Researcher: The target is formamidopyrimidine-DNA glycosylase from Pseudomonadota: MADSWDPALTRAKLRKMPNTLVCDALLDQAIFAGVGNIIKNEVLYRTRIHPLSTHGALPLRKLRELVEQARVYAFQFLEWKKAFVLRKHWLVHNRSRCPRHDIPLTRAYLGKTDRRSFYCGLCQKRYTQDSQP

The starting design is a 68-residue minibinder: GIEEEDKLEEASFDLWFEEVMKFLSENPGASVEDLEVFSRRFIRENGMEKFEPYFMEDVRQIFDMYKA

In silico complex, binder last:
């Protein structure tokens, strides 16, 4: 069973990978079991984290938020499926415009995983080596 | 990418996704391979071929989320 069920262990793993991009780490099943490309795009949007951020550059509060939202979002799909409203909860995956800023979303293949990303450059902050936790 | 093409892809995705959900509800025993065959046929019959690689990337995750 993957350690993604224990947020503290997940955060400890991520701290040992400071230069790994958040978009790549979210797709690593050994870190985030059950998180696929749709969930990755949705979690990064909801947490306001740019996909090209590194884990080492995230403030501790954002790292906690990322891990918690990945777990919460991965389990919420069962409830949305029961309500037959699953699609309505996708905010950015294969959408054309940012629901917060009403500007075109950026669409690109990103990271070493080379998976399609949809993000808003205005609301999703890029945390790099110049950012302090 | 031009904004008009992004809107076309979005609208095409929504049409395809609706048919995927209908297919899965009407065919509870379908495999993910059955969904792939259905999806390629729908995409090609509706002139959406330019988006086929993008939509087919999502098929397995959609299938798994539906079956979970």
């Amino acid at each position: 069973m993957a350690d993604s069920w224990d947020p503290a262990l997940t955060r400890a793993k991520l701290r040992k990978m400071p230069n790994t991009l958040v978009c790549d780490a979210l797709l690593d099943q050994a870190i985030f079991a059950g998180v696929g490309n749709i969930i990755k795009n949705e979690v990064l949007y909801r947490t306001r984290i740019h996909p090209l951020s590194t884990h080492g550059a995230l403030p501790l509060r954002k790292l906690r938020e990322l891990v918690e939202q990945a777990r919460v979002y991965a389990f919420q799909f069962l409830e949305w499926k029961k309500a037959f409203v699953l699609r309505k909860h996708w905010l950015v995956h294969n959408r054309s415009r940012c629901p917060r800023h009403d500007i075109p979303l950026t669409r690109a293949y990103l990271g070493k995983t080379d998976r399609r990303s949809f993000y808003c450059g205005l609301c999703q902050k890029r945390y790099t080596q110049d950012s302090q936790p | 990418g031009i904004e008009e093409e992004d809107k076309l892809e979005e609208a095409s995705f929504d049409l395809w996704f609706e048919e995927v959900m209908k297919f899965l509800s009407e065919n509870p025993g379908a495999s993910v391979e059955d969904l792939e065959v259905f999806s390629r046929r729908f995409i090609r019959e509706n002139g959406m071929e330019k988006f086929e690689p993008y939509f087919m990337e999502d098929v397995r995750q959609i299938f798994d989320m539906y079956k979970a």

What is the site like?

Modeller: The binder's helix 1 lies along the target's Arg87, Trp90, Asn94, Arg95 and Arg107, while helix 3 meets its Ile38, Phe77, Lys81 and Tyr109. All structures here are computed, and every effect on binding is a model's judgement of the interface, not a measurement.

Researcher: Each variant mutates the best binder so far, the parent sequence. What about aspartate 6 to glutamate, lysine 7 to histidine and phenylalanine 17 to lysine?

Modeller: That is a large predicted loss. In the parent, Asp6 forms a salt bridge with the target's Arg107, Lys7 sits near its like-charged Arg97, and Phe17 rests against its Arg87 and Trp90. The variant has no reliable pose, but replacing that ring with a positive charge beside an arginine is a plausible cause.

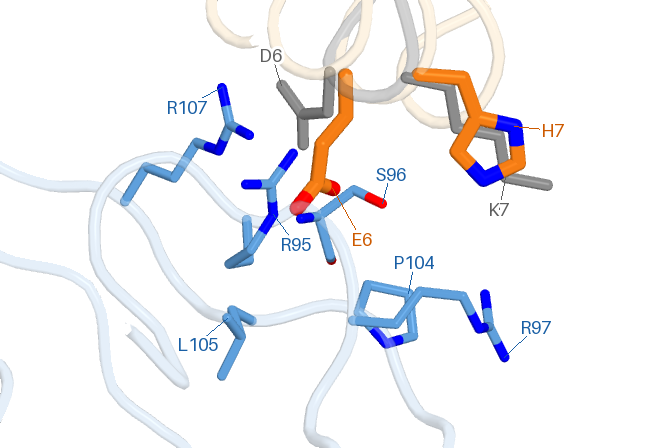
Aspartate 6 to glutamate and lysine 7 to histidine, overlaid on the parent's pose near Arg97 and Arg107, with old side chains gray, new ones orange and target residues blue. Dashes in these pictures mark polar contacts in a single prediction; a bond that most other predictions lack is treated as absent in the text.

Researcher: And glutamate 9 to lysine with aspartate 14 to glutamine?

Modeller: The pair underperforms in silico. Glu9 pairs with the target's Arg107 and Arg116, and Asp14 with its Arg87 and Arg95. The new placement is uncertain, though reversing one charge and erasing the other probably weakens the attraction to these arginines.

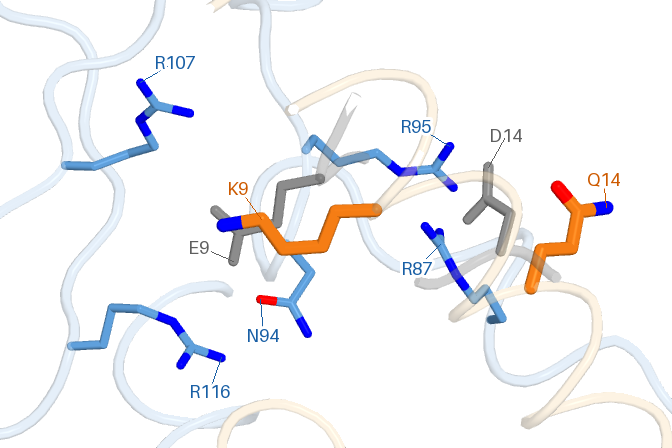
Glutamate 9 to lysine and aspartate 14 to glutamine, with the target's Arg87, Arg95, Arg107 and Arg116.

Researcher: On helix 3, what about tyrosine 54 to glutamate and glutamine 61 to tyrosine?

Modeller: They are expected to reduce affinity. Tyr54 lies against the target's Tyr109 and Arg116, while Gln61 hydrogen-bonds to the target backbone at Asn37 and Ile38. No dependable pose emerges. Glutamate lacks the ring's packing surface, and tyrosine may be too bulky for that backbone site.

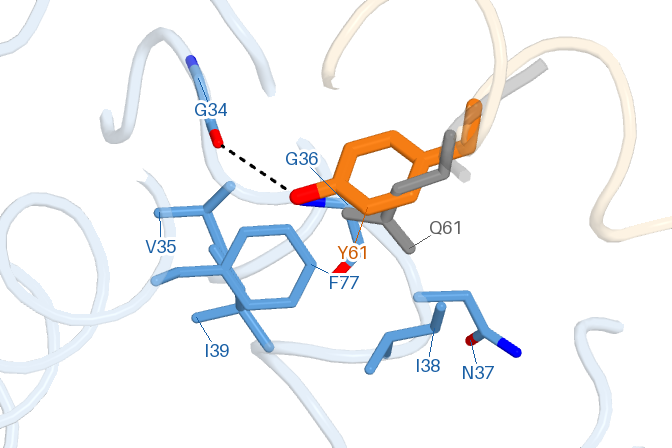
Glutamine 61 to tyrosine, beside the target's Gly36, Asn37 and Ile38.

Researcher: How does glutamate 9 to serine fare with methionine 65 to isoleucine?

Modeller: It is predicted to be deleterious. Serine cannot replace Glu9's salt bridges, and branched isoleucine may not reach the target's Phe77 and Trp90 as flexible Met65 does. Both are inferences, since the model cannot place this variant confidently.

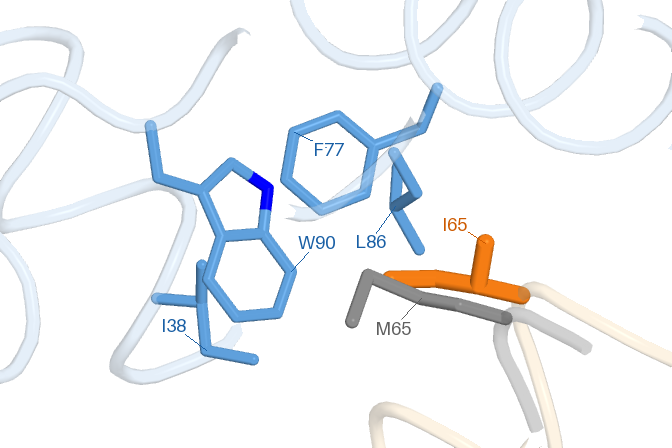
Methionine 65 to isoleucine, near the target's Phe77 and Trp90.

Researcher: Suppose glutamate 9 to serine comes with tyrosine 54 to leucine and glutamate 57 to glutamine.

Modeller: The predicted loss is large. Besides removing Glu9's charge, this alters both binder residues touching the target's Tyr109: Tyr54 packs there, and Glu57 makes a hydrogen bond. With the pose unresolved, the damage cannot be divided among them.

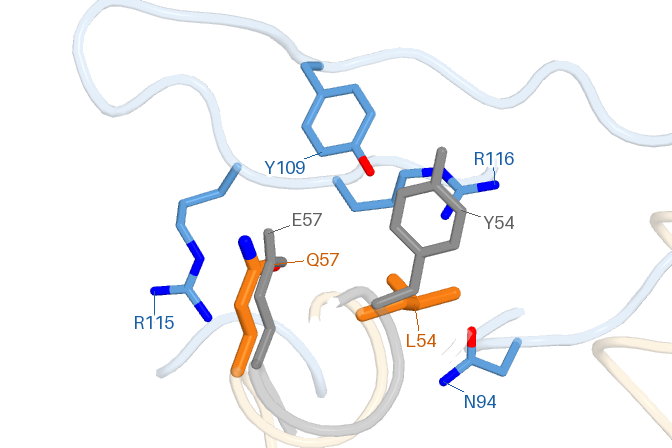
Glutamate 57 to glutamine and tyrosine 54 to leucine, with the target's Tyr109, Arg115 and Arg116.

Researcher: What of phenylalanine 13 to tyrosine and isoleucine 62 to valine?

Modeller: Together they give a predicted gain and become the parent sequence. Tyr13 keeps phenylalanine's packing against the target's Arg87, Trp90 and Asn94, and Val62, like isoleucine, only grazes its Ile38 and Trp90. The binder's Glu57 shifts from Tyr109 to Arg115 on the target. A hydroxyl may suit the partly polar surroundings of position 13, but the contacts offer no clear explanation.

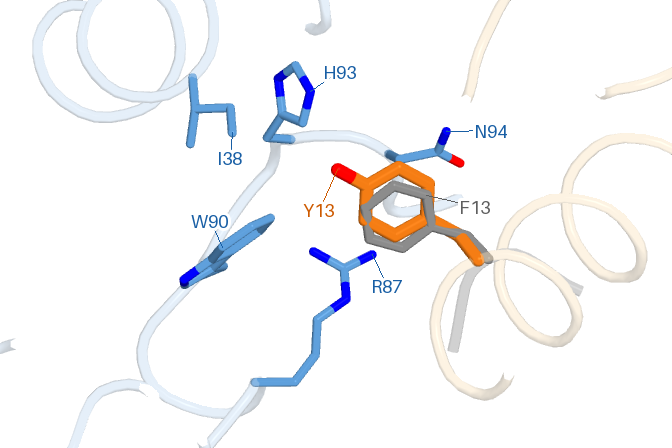
Phenylalanine 13 to tyrosine, among the target's Arg87, Trp90 and Asn94.

Researcher: From there, valine 62 to methionine and tyrosine 66 to tryptophan?

Modeller: The combination is predicted to be neutral, so the parent stays. Met62 remains at the fringe of the interface. Trp66 touches the target's Val85 but gives up Tyr66's backbone hydrogen bond to its Lys81, and the binder's Glu57 stops packing against Arg115. These changes may simply cancel.

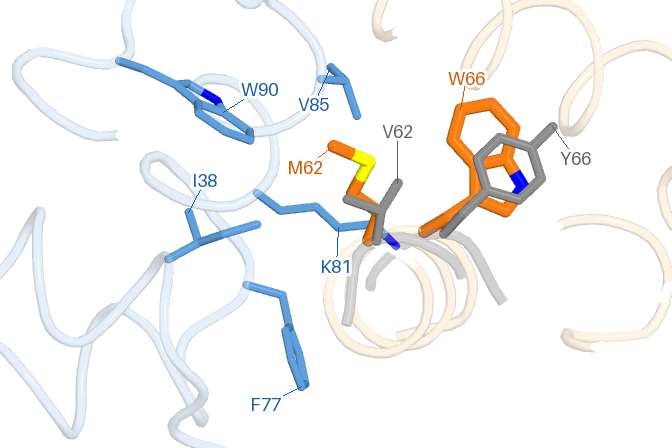
Tyrosine 66 to tryptophan and valine 62 to methionine, with the target's Ile38, Lys81, Val85 and Trp90.

Researcher: And phenylalanine 17 to tryptophan with glutamate 57 to arginine?

Modeller: That underperforms badly in silico. Phe17 fits against the target's Val85, Arg87 and Trp90, where a larger ring might crowd. Glu57 has a salt bridge with the target's Arg115, which arginine would turn into repulsion. No trustworthy pose is available to confirm either idea.

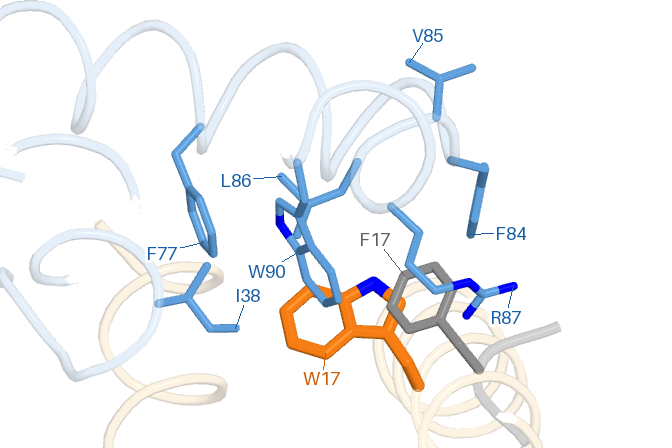
Phenylalanine 17 to tryptophan, beside the target's Val85, Arg87 and Trp90.

Researcher: What happens with glutamate 3 to threonine, aspartate 6 to threonine and glutamate 10 to phenylalanine?

Modeller: They are expected to reduce affinity sharply. Thr3 loses the salt bridge to the target's Arg97, and Thr6 still hydrogen-bonds to its Arg107 but without charge pairing. Phe10 packs broadly, reaching the target's Phe118, yet sacrifices Glu10's salt bridge to Arg95 and hydrogen bonds to Ser96. The binder's Asp14 also lets go of Arg95. Extra packing apparently cannot repay those polar losses.

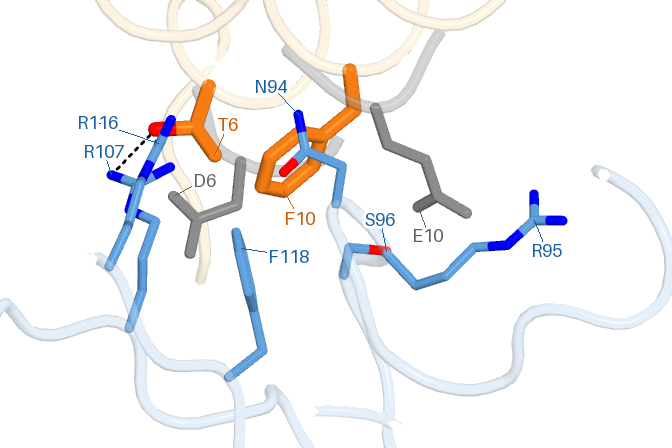
Glutamate 10 to phenylalanine and aspartate 6 to threonine, with the target's Arg95, Ser96, Arg107 and Phe118.

Researcher: How about glutamate 9 to arginine and glutamate 57 to isoleucine?

Modeller: A large predicted loss follows. Glu9 hydrogen-bonds to the target's Asn94 and pairs with its Arg107 and Arg116, so arginine would put positive charge among positive charges. Isoleucine cannot maintain Glu57's salt bridge to the target's Arg115. The model finds no convincing arrangement.

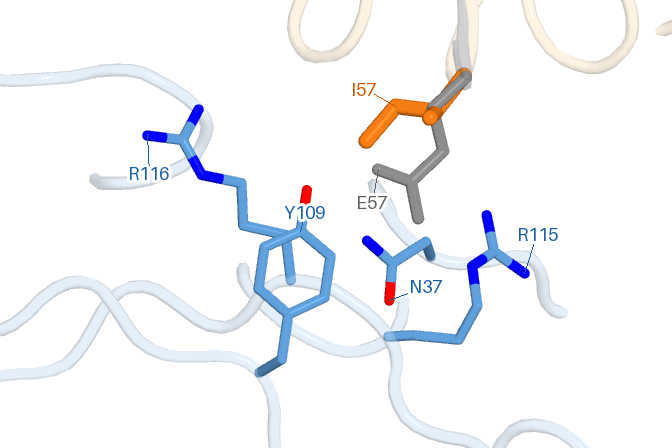
Glutamate 57 to isoleucine, overlaid on the parent's pose near the target's Tyr109 and Arg115.

Researcher: And glutamine 61 to glutamate with tyrosine 66 to tryptophan?

Modeller: This variant outperforms the parent in silico and replaces it. Glu61 keeps the hydrogen bond to the target's Asn37 backbone, though not to Ile38; a carboxylate is a good acceptor for backbone NH groups. Trp66 retains the bond to the target's Lys81 and adds packing on Lys81 and Phe84. The binder's Glu57 returns from Arg115 to Tyr109. Tryptophan's earlier neutral showing hints at Glu61 as the cause, but it sat differently then, so the credit stays shared.

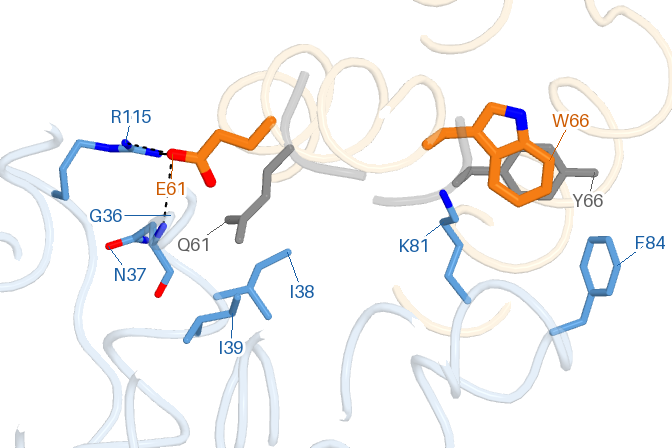
Glutamine 61 to glutamate and tyrosine 66 to tryptophan, with the target's Gly36, Asn37, Lys81 and Phe84.

Researcher: What about glutamate 10 to lysine, methionine 65 to phenylalanine and alanine 68 to tryptophan?

Modeller: These are predicted to be strongly deleterious. Lys10 would face the target's Arg95 with a like charge. Met65 nestles against the target's Ile38, Ile39 and Phe77, where a rigid ring may not fit, and Ala68 merely brushes its Lys81. The variant's own contacts cannot be read with confidence.

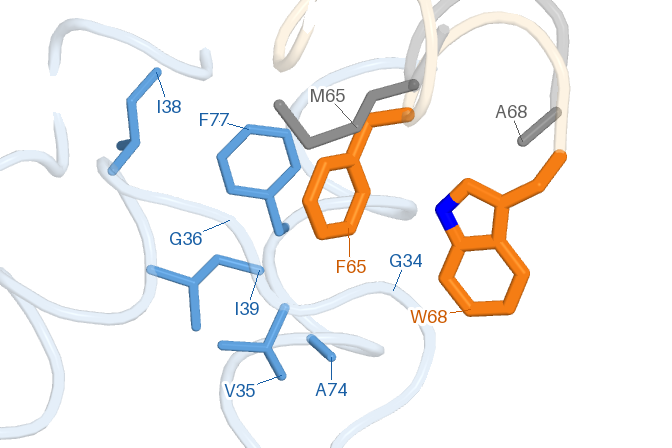
Methionine 65 to phenylalanine and alanine 68 to tryptophan, near the target's Ile38, Ile39 and Phe77.

Researcher: Take aspartate 6 to asparagine, lysine 7 to glutamate and valine 62 back to isoleucine.

Modeller: They are expected to enhance affinity, and all are carried forward. Asn6 trades the salt bridge with the target's Arg107 for a hydrogen bond, keeping the backbone bond and packing. Glu7 hardly touches the target, but removing lysine plausibly relieves repulsion from its Arg97. Ile62 stays peripheral. The binder's Glu3 moves from Arg97 to Pro104, and its Glu61 gains a hydrogen bond to the target's Ile39 backbone.

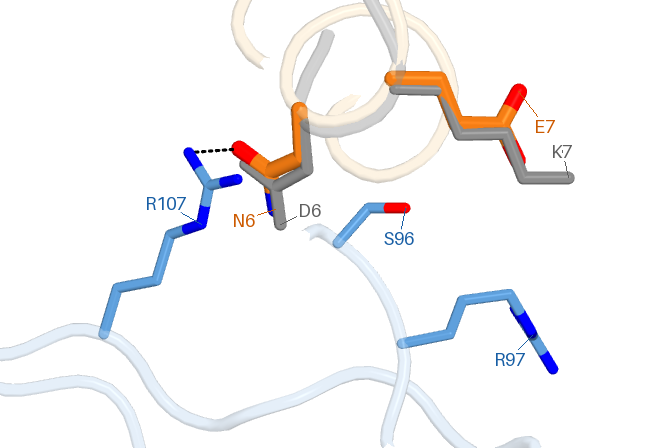
Aspartate 6 to asparagine and lysine 7 to glutamate, with the target's Ser96, Arg97 and Arg107.

Researcher: Now aspartate 58 to tyrosine, glutamate 61 to valine and alanine 68 to serine?

Modeller: The variant underperforms by a wide margin in silico and has no settled pose. Asp58 hydrogen-bonds to the target's His93 and packs on its Ile38, perhaps leaving little room for tyrosine. Valine's side chain cannot accept Glu61's hydrogen bonds from the target backbone at Asn37, Ile38 and Ile39. Ala68 has little contact to lose.

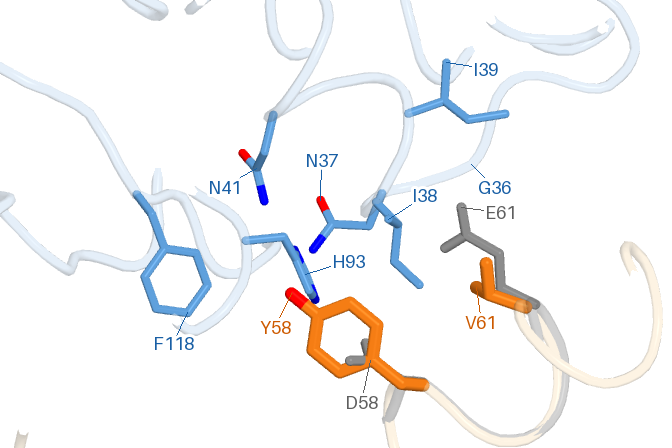
Glutamate 61 to valine and aspartate 58 to tyrosine, overlaid on the parent's pose near the target's Asn37, Ile38, Ile39 and His93.

Researcher: And glutamate 10 to asparagine, tyrosine 13 to tryptophan and isoleucine 62 to glutamine?

Modeller: That brings a large predicted loss, with the binding mode uncertain. Asparagine lacks the charge and reach Glu10 uses at the target's Arg95. Tryptophan could overfill Tyr13's place beside the target's Trp90 and Asn94. Ile62 only skims the target, so glutamine there might instead disturb the binder's own packing.

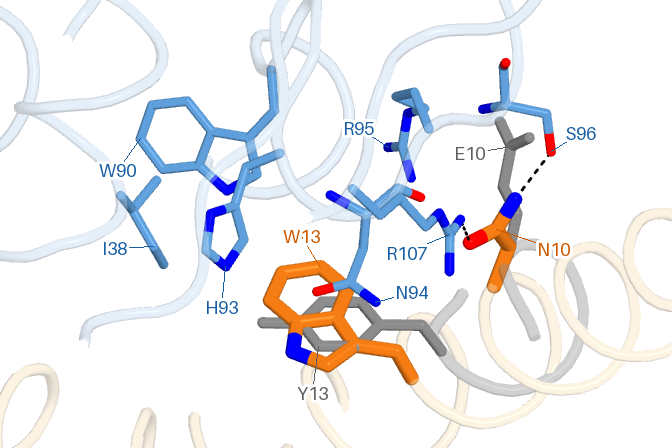
Tyrosine 13 to tryptophan and glutamate 10 to asparagine, with the target's Trp90, Asn94, Arg95 and Ser96.

Researcher: What do asparagine 6 to alanine and aspartate 14 to tryptophan do?

Modeller: They are predicted to be deleterious. Ala6 still touches the target's Arg107 but loses the hydrogen bonds. Trp14 packs against the target's Arg87, Trp90 and Arg95 in place of Asp14's salt bridges. The binder's Glu18 picks up Arg87, but its Tyr13 and Phe17 lose contact with that arginine, suggesting the new ring disrupts existing packing.

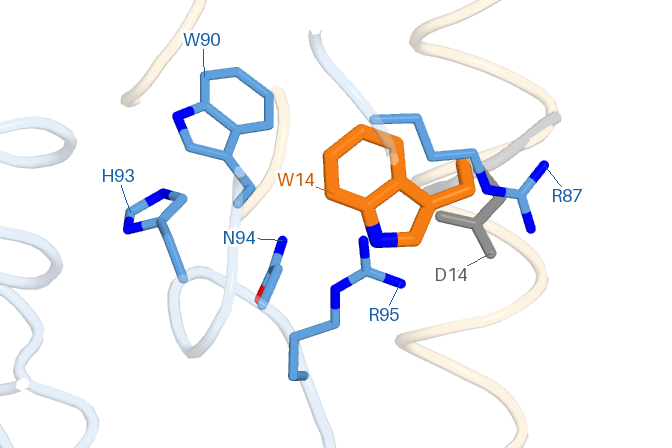
Aspartate 14 to tryptophan, among the target's Arg87, Trp90 and Arg95.

Researcher: How about glutamate 9 to aspartate and glutamate 10 to aspartate?

Modeller: Affinity is expected to fall steeply, although both charges are kept. Asp9 makes no lasting contact with the target. Asp10 still hydrogen-bonds to the target's Ser96 but loses the salt bridge to its Arg95, and the binder's Asn6 loosens its hold on Arg107. Aspartate is one methylene shorter, so reach seems to matter as well as charge.

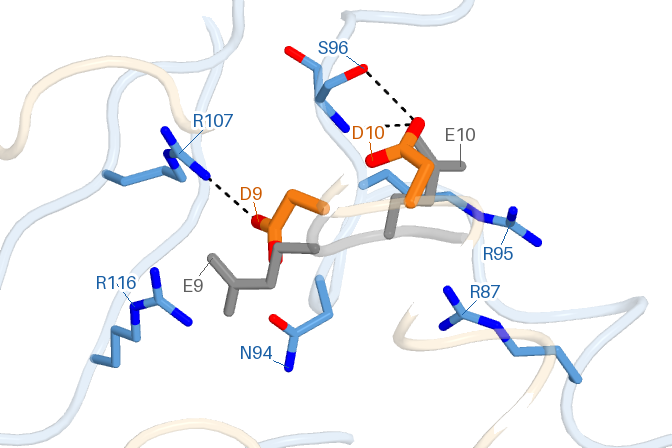
Glutamate 10 to aspartate and glutamate 9 to aspartate, with the target's Arg95, Ser96, Arg107 and Arg116.

Researcher: And glutamate 3 to asparagine with phenylalanine 17 to leucine?

Modeller: The pair is a large predicted loss. Asn3 drops Glu3's contact with the target's Pro104. Leu17 still meets the target's Arg87 and Trp90 but no longer its Leu86, which the binder's Met21 now touches. Leucine may lack the flat surface this patch suits, though such modest contact changes don't fully explain the drop.

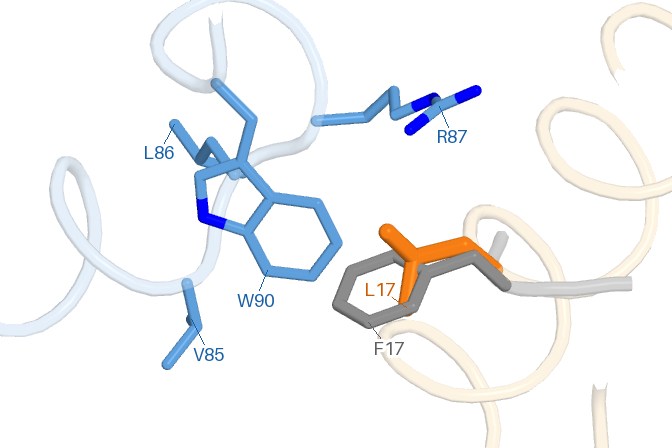
Phenylalanine 17 to leucine, beside the target's Leu86, Arg87 and Trp90.

Researcher: Which design is best overall?

Modeller: The current parent sequence: GIEEENELEEASYDLWFEEVMKFLSENPGASVEDLEVFSRRFIRENGMEKFEPYFMEDVREIFDMWKA

It differs from the start at Asn6, Glu7, Tyr13, Glu61 and Trp66. It far outperforms the starting design in silico, and its interface is confidently predicted.

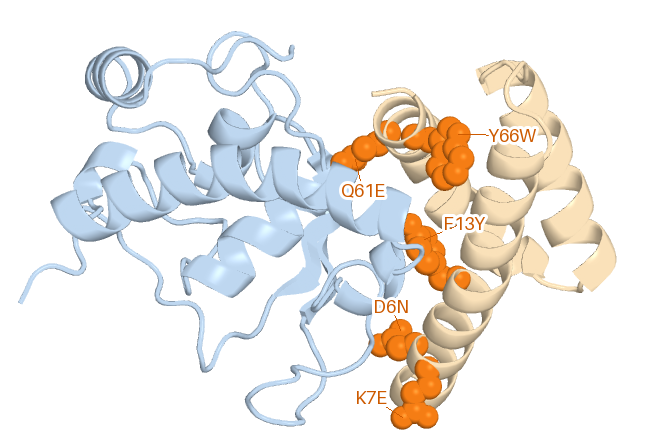
The whole final complex, with the target pale blue, the binder pale orange and side chains that differ from the start as orange spheres.

Researcher: So what does this target want from a binder?

Modeller: The mutations come in groups, so single-position preferences are inferences. On helix 1, the predictions favor acids facing the target's arginines: full-length glutamates at 9 and 10, and aspartate at 14. Position 6 suits a hydrogen-bonding asparagine, and 7 an acid over lysine. Against the target's Arg87 and Trp90, they favor tyrosine at 13 and phenylalanine at 17.

On helix 3, they favor Glu61 against the target backbone from Asn37 to Ile39, Asp58 at its His93, and Tyr54 and Glu57 at its Tyr109. Flexible Met65 suits the target's Phe77, and Trp66 fits beside its Lys81. They disfavor positive charges near the arginines, shortening Glu9 or Glu10, exchanging salt bridges for bulky rings, and putting tryptophan at 13 or 17.